Editing a minibinder against a C1q domain protein from Eubacteriales

The target, a C1q domain protein from Eubacteriales: MQVQLQGSSGGTVANNVNVLFDTVINSPSANITYNAGTGTFFVQQPGNYLISWWVNTDGAGAETTVNFGIRVLSGSVFPSVFASSPSPVTTLQLNGSVLLTVTGTPTTFSLFNNSGATVSYGTSDVQANLVIIGLT

The starting design, an 84-residue minibinder: SRLQRLVVASNAAADPESGFTSEDLLQINLDQLRNQAEHGVDSVDILIITRDRADAEADAEALRAEWRRLGKTNITIEYFDLNQ

Predicted structure:
């Protein structure tokens, strides 16, 4: 599945809030579904998955590094995996990836802001992108 | 120097039931590179997850060509074989 955030140019995401991807670009399998109201993904089959994502940001305010991560909300025991900016910046693209092991189904996960502050999305046409690919 | 690290999959890495085509995955990977270049990244280190080294090497050639087309030079590509 591939999803994007296209409707939040100049918008924000609060600390501890999920990125609300609003556009499904590619959904080739029914085994992965997405709830746009909550920003949550549902994985229906056990296995290993690659999740790759990016977020275009316009900073987190004074002296705060931008930090986003993948968290598993239910179904599997899996530690959250984060990426962060090297320093507080006003304009940043942040990338992350994780190899997610799904053992219980459905497993739910999200991409969320872990910066400790509200993050502004960038002004680009696409503010965020996430791909999940089953490997097994 | 500023280095971005990317982890991507070749089509050979995808579970056949995932439903992705080789074109879909290559396009996703190329778009990720373009987004790096658009945001001022000058160096990328890419790990390609694969089950077929020849398939991954073809994708690597496409990624190197695209990075060069974007006016960039610093790219390193490594492979992780899921069959090891």
């Amino acid at each position: 599945m591939q999803v994007q955030l296209q409707g939040s140019s100049g918008g924000t995401v609060a600390n501890n809030v999920n990125v609300l991807f609003d556009t499904v670009i590619n959904s080739p399998s029914a085994n992965i579904t997405y709830n746009a109201g909550t920003g949550t993904f549902f994985v229906q089959q056990p296995g290993n998955y690659l999740i790759s994502w990016w977020v275009n940001t316009d900073g987190a305010g004074a002296e705060t590094t931008v930090n986003f991560g993948i968290r598993v909300l239910s179904g599997s025991v899996f530690p959250s995996v984060f990426a962060s900016s090297p320093s507080p910046v006003t304009t940043l693209q942040l990338n992350g990836s994780v190899l997610l092991t799904v053992t219980g189904t459905p497993t739910t996960f999200s991409l969320f802001n872990n910066s400790g502050a509200t993050v502004s999305y960038g002004t680009s046409d696409v503010q965020a992108n996430l791909v999940i690919i089953g490997l097994t | 120097s500023r280095l971005q690290r990317l982890v991507v999959a070749s089509n050979a890495a995808a579970d056949p039931e995932s439903g992705f085509t080789s074109e879909d995955l290559l396009q996703i990977n190329l778009d990720q590179l373009r987004n790096q270049a658009e945001h001022g990244v000058d160096s990328v280190d890419i790990l390609i997850i694969t089950r077929d080294r020849a398939d991954a090497e073809a994708d690597a050639e496409a990624l190197r060509a695209e990075w060069r087309r974007l006016g960039k030079t610093n790219i390193t590509i490594e492979y992780f074989d899921l069959n090891q």

The site lay mostly across the target's β-strands. At one end was a largely polar patch of Asn56, Gln93 and Asn95 around Trp54. From there the surface ran over Ser52 and Ser97 to the hydrophobic Leu50, Val131 and Ile133, and on to the tail of the chain, Gly134 to Thr136. The binder covered it with its first strand, its first helix and the loop between them, with further contacts around the end of its second strand. Every structure and outcome described here was computed, not measured.

The first mutant carried A13L, at a binder loop alanine that only grazed the target's Gly134 and Leu135. Following this edit, predicted binding was greatly reduced, and the starting sequence remained the working design. The leucine did reach target Leu135, but the main-chain hydrogen bond from binder Asp15 to target Gly134 was lost, as was the contact of binder Ile49 with target Leu50. The larger side chain probably pushed the loop out of register with the target's tail.

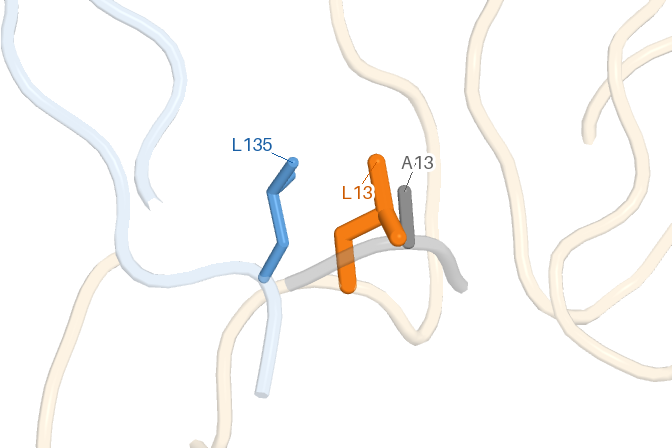
A13L beside target Leu135, with the old side chain in gray, the new one in orange and the target residue in blue. Each close-up shows one of several predicted models, with close polar atoms joined by dashes; the text follows the consensus of the predictions, so the two can differ.

In R2D/L6I/F20L/I28V, the binder's Arg2 had been brushing target Leu92 and Gln93, and its Leu6 target Asn95. Binder Phe20 had rested against target Met1, Asn26, Pro28 and Ile133, and binder Ile28 against target Gln2 and Val131. Against the working design, this mutant lost heavily on predicted affinity. It could not be placed reliably on the target. Shrinking two hydrophobic contact residues is a plausible cause, though the charge reversal and the other strand edit cannot be excluded.

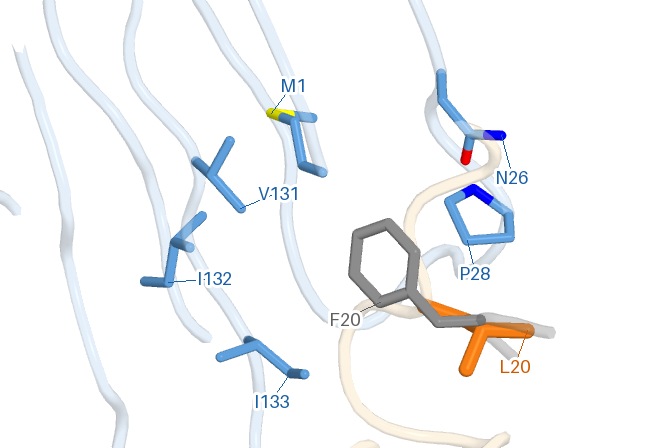
F20L among target Met1, Asn26, Pro28 and Val131 to Ile133.

Next came A9I/A13D/D24R/R51L. The binder's Ala9 had made glancing contact with target Leu50 and Ile133, its Ala13 with the tail and its Asp24 with target Asn26, while its Arg51 hydrogen-bonded to the backbone of target Leu135. The binder carrying these edits fell far short of the working design in modelled binding. With no trustworthy complex to inspect, crowding could not be told apart from altered charge or the removal of the arginine.

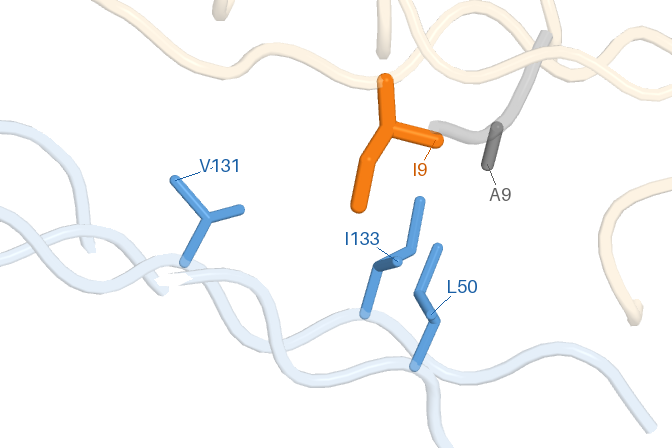
A9I with target Leu50, Val131 and Ile133.

Q36N shortened a glutamine on the binder's helix that hydrogen-bonded to target Gln93. Against the target, this mutant was predicted to perform better than the working design, and the edit was carried forward. Asn36 lay against target Gln93, bonded to it through its own backbone, and added a hydrogen bond to target Asn95. Elsewhere, binder Gln32 gained a bond to that same asparagine, binder Gln4 to its backbone, and binder Arg2 to the backbone of target Thr91. Keeping the amide while removing one methylene apparently let both helix and strand settle onto the polar patch.

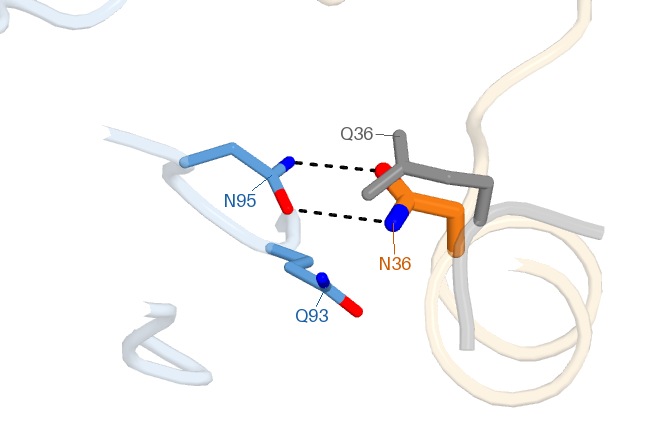
Q36N with target Gln93 and Asn95.

Q4E/L6F changed two binder strand residues that leaned on target Asn95, with Gln4 also bonding to its side chain and backbone. The calculation returned improved binding, and both edits joined the working design. Glu4 retained a hydrogen bond to target Asn95, and Phe6 lay against it. Binder Ile49 lost target Leu50, but binder Val7 picked it up and gained a backbone hydrogen bond to target Ser97, while binder Arg2 moved from the backbone of target Thr91 to that of Gln93. The strand seems to have reseated itself, although neither edit can be credited alone.

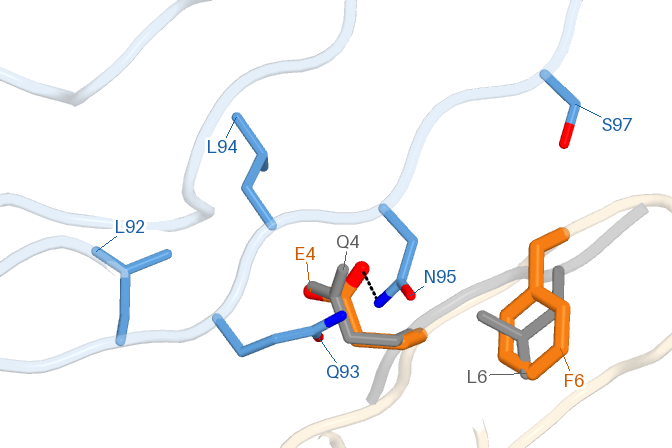
Q4E/L6F with target Leu92 to Asn95 and Ser97.

F6E/V7A/D15E/D24E returned to that strand, where binder Phe6 covered target Asn95 and binder Val7 met target Leu50, Ser52 and Ser97. It also lengthened binder Asp15, on the target's tail, and binder Asp24, by then hydrogen-bonded to target Asn26. This form performed far worse than the working design in the prediction, and no dependable binding mode emerged. Stripping nonpolar surface from the strand could account for that, but so could either aspartate edit.

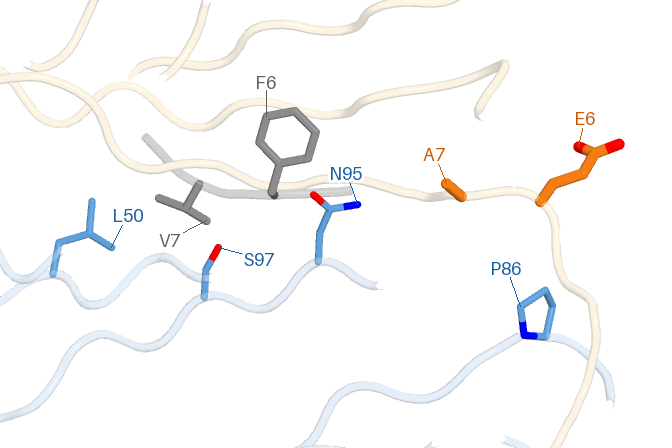
F6E/V7A, laid onto the earlier design's pose, with target Leu50, Pro86, Asn95 and Ser97.

V7I/A12S/Q32T/N35H involved the same valine and a binder loop alanine with no consistent partner. On the helix, binder Gln32 and Asn35 both lay on target Trp54, the former bonding to target Asn95 and the latter touching target Gln93 and bonding to Asn56. Following these edits, predicted binding was enhanced, and all four were kept.

Binder Ile7 preserved the valine's contacts, and Thr32 stayed on the tryptophan. Binder His35 fitted against target Trp54 and Asn56 while hydrogen-bonding to target Gln93 and the backbone of Val126. Binder Ser12 only skimmed target Thr136, but its neighbour Ala13 now paired with that residue backbone to backbone. Binder Val41 replaced His39 against target Gln93, while binder Asp15 and Asp24 loosened from target Thr136 and Asn26 respectively. A ring that can also hydrogen-bond should suit a tryptophan in polar surroundings, though the gain belongs to the set as a whole.

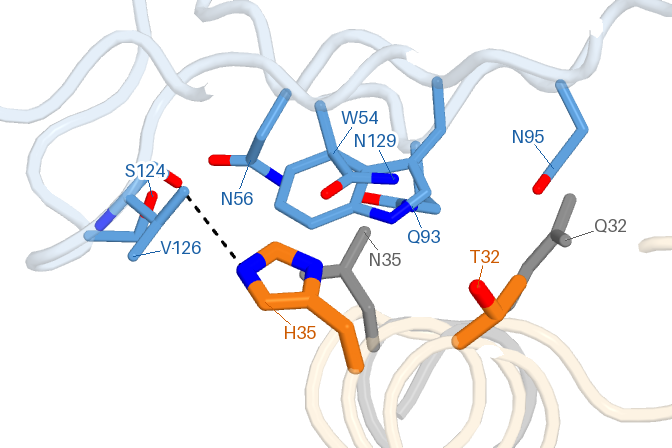
Q32T/N35H with target Trp54, Asn56, Gln93, Asn95 and Val126.

D15L replaced the binder aspartate that sat against target Gly134 and shared a main-chain hydrogen bond with it. Against the working design, the mutant lost by a wide margin on computed affinity, and its position on the target became uncertain. Leucine has the same backbone groups, so the aspartate side chain may have been holding the loop in the shape that the bond required.

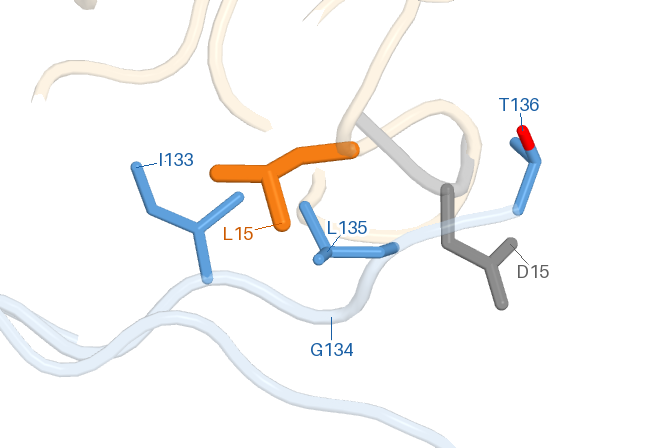
D15L, laid onto the earlier design's pose, with target Ile133 to Thr136.

S12G/A13V/F20L/H39Y spanned the site. Binder Ser12 and Ala13 lay at target Thr136, binder Phe20 was surrounded by target Met1, Asn26, Pro28, Val131 and Ile133, and binder His39 lightly touched target Asn56, Gln93 and Ser124. With these edits the binder was predicted to underperform the working design badly. Tyr39 spread over target Asn56, Thr91 to Gln93, Gly122 and Ser124 and bonded to the backbone of Thr123. Binder Val13 added contact with target Leu135, and binder Thr32 a bond to target Trp54. However, binder Leu20 held only target Asn26 and Ile133, binder His35 lost target Asn56 and Gln93, and binder Val41 also left Gln93. These losses, perhaps with a loop loosened by glycine, seem to have outweighed all the new contact.

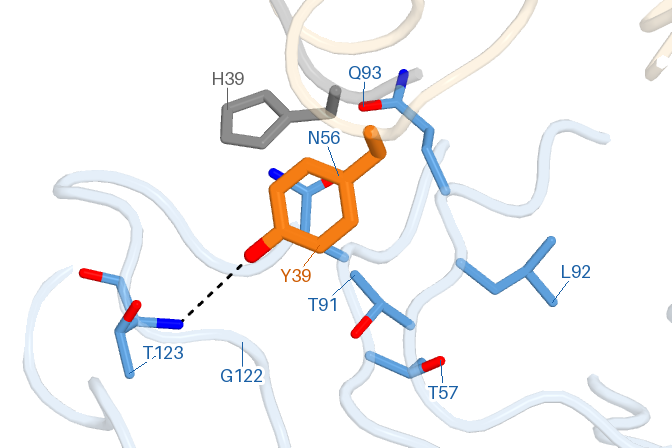
H39Y with target Asn56, Thr57, Thr91 to Gln93, Gly122 and Thr123.

I7N put an amide where the binder's isoleucine lay on target Leu50 and Ser97, its backbone bonded to target Ser52 and Ser97. This mutant was expected to perform far worse than the working design, and it yielded no convincing complex. Valine and isoleucine, both accepted here, are nonpolar and favor β-strands. Asparagine does neither job well, and was probably costly to bury against a leucine.

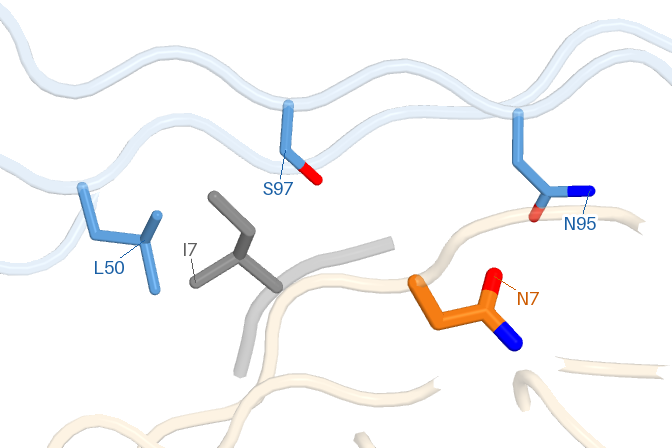
I7N, laid onto the earlier design's pose, with target Leu50, Asn95 and Ser97.

S18N/L25D altered a binder serine that hydrogen-bonded to the backbone of target Gly134 and a binder leucine that covered target Ile133. The modelling returned severely impaired binding, without a reliable placement. A carboxylate facing isoleucine is the obvious suspect, but asparagine may also have been too long to reproduce the serine's bond.

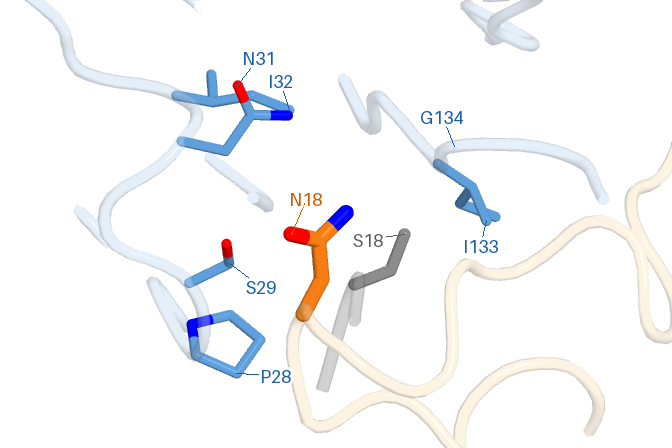
S18N, laid onto the earlier design's pose, with target Pro28, Ser29, Ile133 and Gly134.

H35S removed the binder ring that bridged target Trp54, Asn56, Gln93 and Val126. Against the target, this form was computed to do far worse than the working design, and it could not be docked with any certainty. Serine can hydrogen-bond, but presumably lacked the reach to span these partners and the surface to cover the tryptophan.

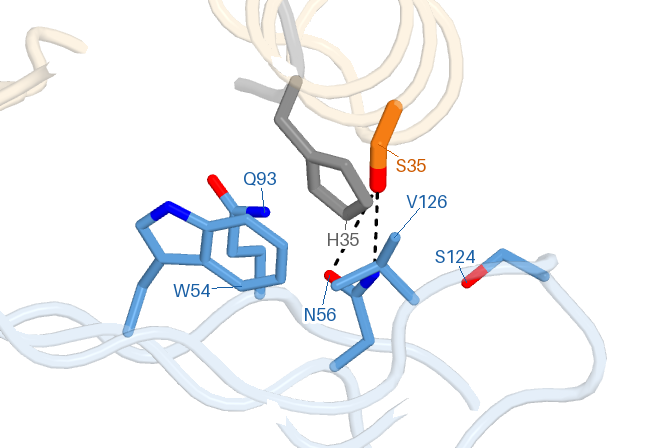
H35S with target Trp54, Asn56, Gln93, Ser124 and Val126.

D24E/E38A changed two acids on the binder's helix: Asp24, in marginal contact with target Asn26, and Glu38, which had no regular partner on the target. Following these edits, predicted binding was sharply reduced, and no well-defined complex remained. The contacts do not explain this result.

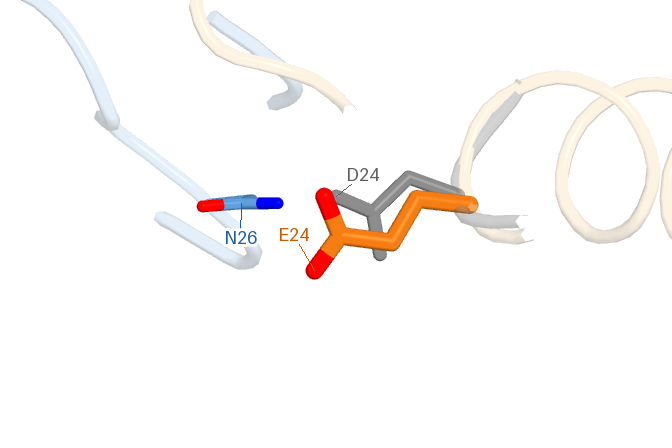
D24E, laid onto the earlier design's pose, with target Asn26.

P16M/E17A fell in the binder's loop, where Pro16 just reached target Thr136 and Glu17 just reached target Ser29. Against the working design, this mutant lost on predicted affinity. Binder Met16 found no lasting partner, although the backbone of binder Ala17 bonded to target Ser29. Binder Asp15 regained contact with target Thr136, but binder Ala13 and Arg51 lost their hydrogen bonds to it, the arginine shifting to the backbone of target Leu135. Proline's rigidity may have kept the loop aligned with the tail, though its effect was not isolated.

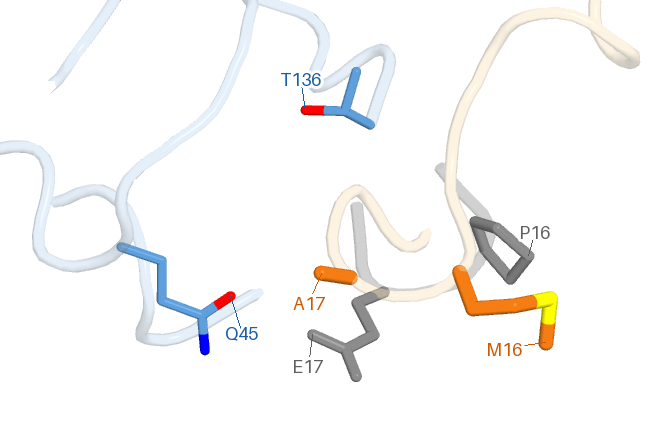
P16M/E17A with target Gln45 and Thr136.

D24L made a single change at the binder aspartate near target Asn26. The binder carrying it roughly matched the working design in modelled binding, and the edit was not kept. Leu24 settled against target Asn26 as binder Phe20 withdrew from it, and binder Asp15 picked up target Thr136. This looked like an even trade at the edge of the site.

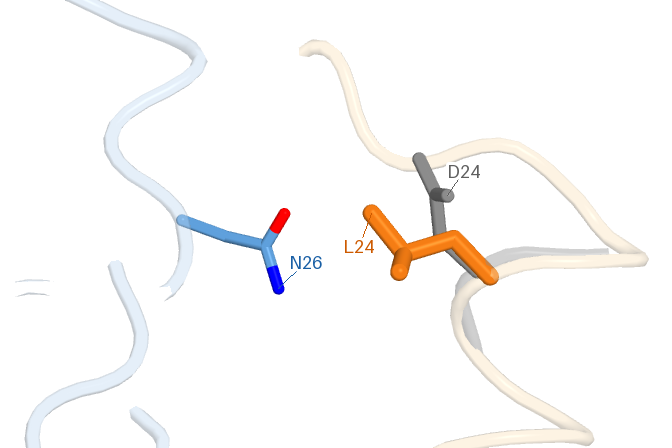
D24L with target Asn26.

R51K replaced the binder arginine that lay along target Thr136 and hydrogen-bonded to both its side chain and its backbone. This mutant was predicted to perform about on a par with the working design, so the arginine stayed. Lysine gave up the backbone bond but kept the other contacts, suggesting that either long, basic side chain could serve.

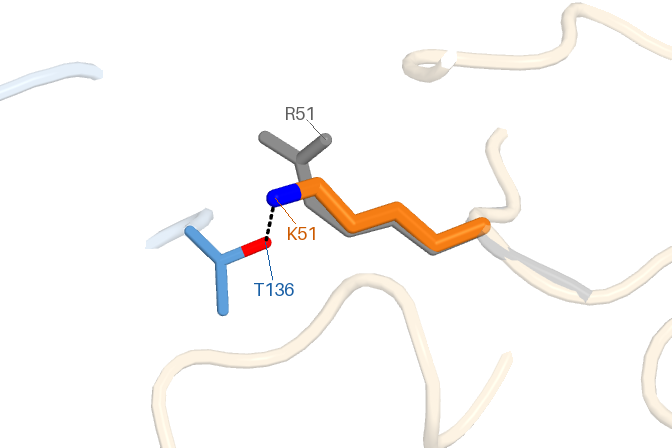
R51K with target Thr136.

The best design overall carried Q4E/L6F/V7I/A12S/Q32T/N35H/Q36N. It was predicted to bind far better than the starting design, with a confidently modelled interface.

Its sequence: SRLERFIVASNSAADPESGFTSEDLLQINLDTLRHNAEHGVDSVDILIITRDRADAEADAEALRAEWRRLGKTNITIEYFDLNQ

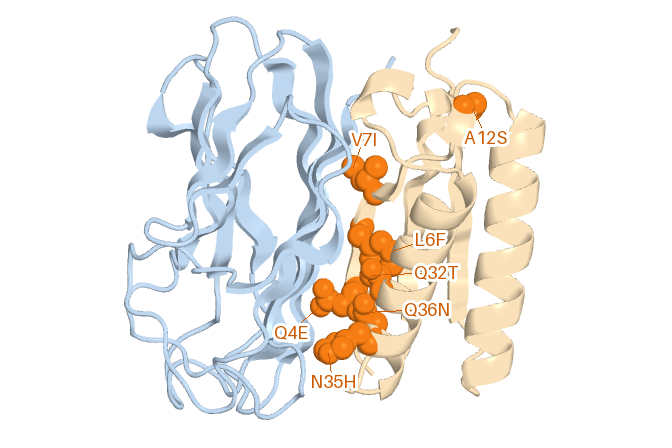
The whole final complex, with the target in pale blue, the binder in pale orange and the side chains that differ from the start as orange spheres.

The predictions favor a binder that meets each part of this site with matching chemistry. At the polar patch around target Trp54, Gln93 and Asn95, they favor histidine at binder position 35 and the shorter amide, asparagine, at 36. Binder Glu4, Phe6 and Thr32 fitted there too, though each arrived with other edits. Over the hydrophobic stretch, they favor a nonpolar, β-branched residue at binder position 7 against target Leu50, and probably the full bulk of binder Phe20, Leu25 and Ile28 around target Val131 and Ile133. At the target's tail, they favor main-chain pairing from binder Ala13 and Asp15, with Pro16 and Ser18 left in place and arginine or lysine at 51.

The clearest things to avoid in the binder, on these predictions, are leucine at 13 or 15, asparagine at 7 and serine at 35. Combined edits also cast suspicion on a smaller residue at 20 and a charge at 25. Added contact at the margins brought no predicted benefit when existing packing or backbone pairing was lost along with it.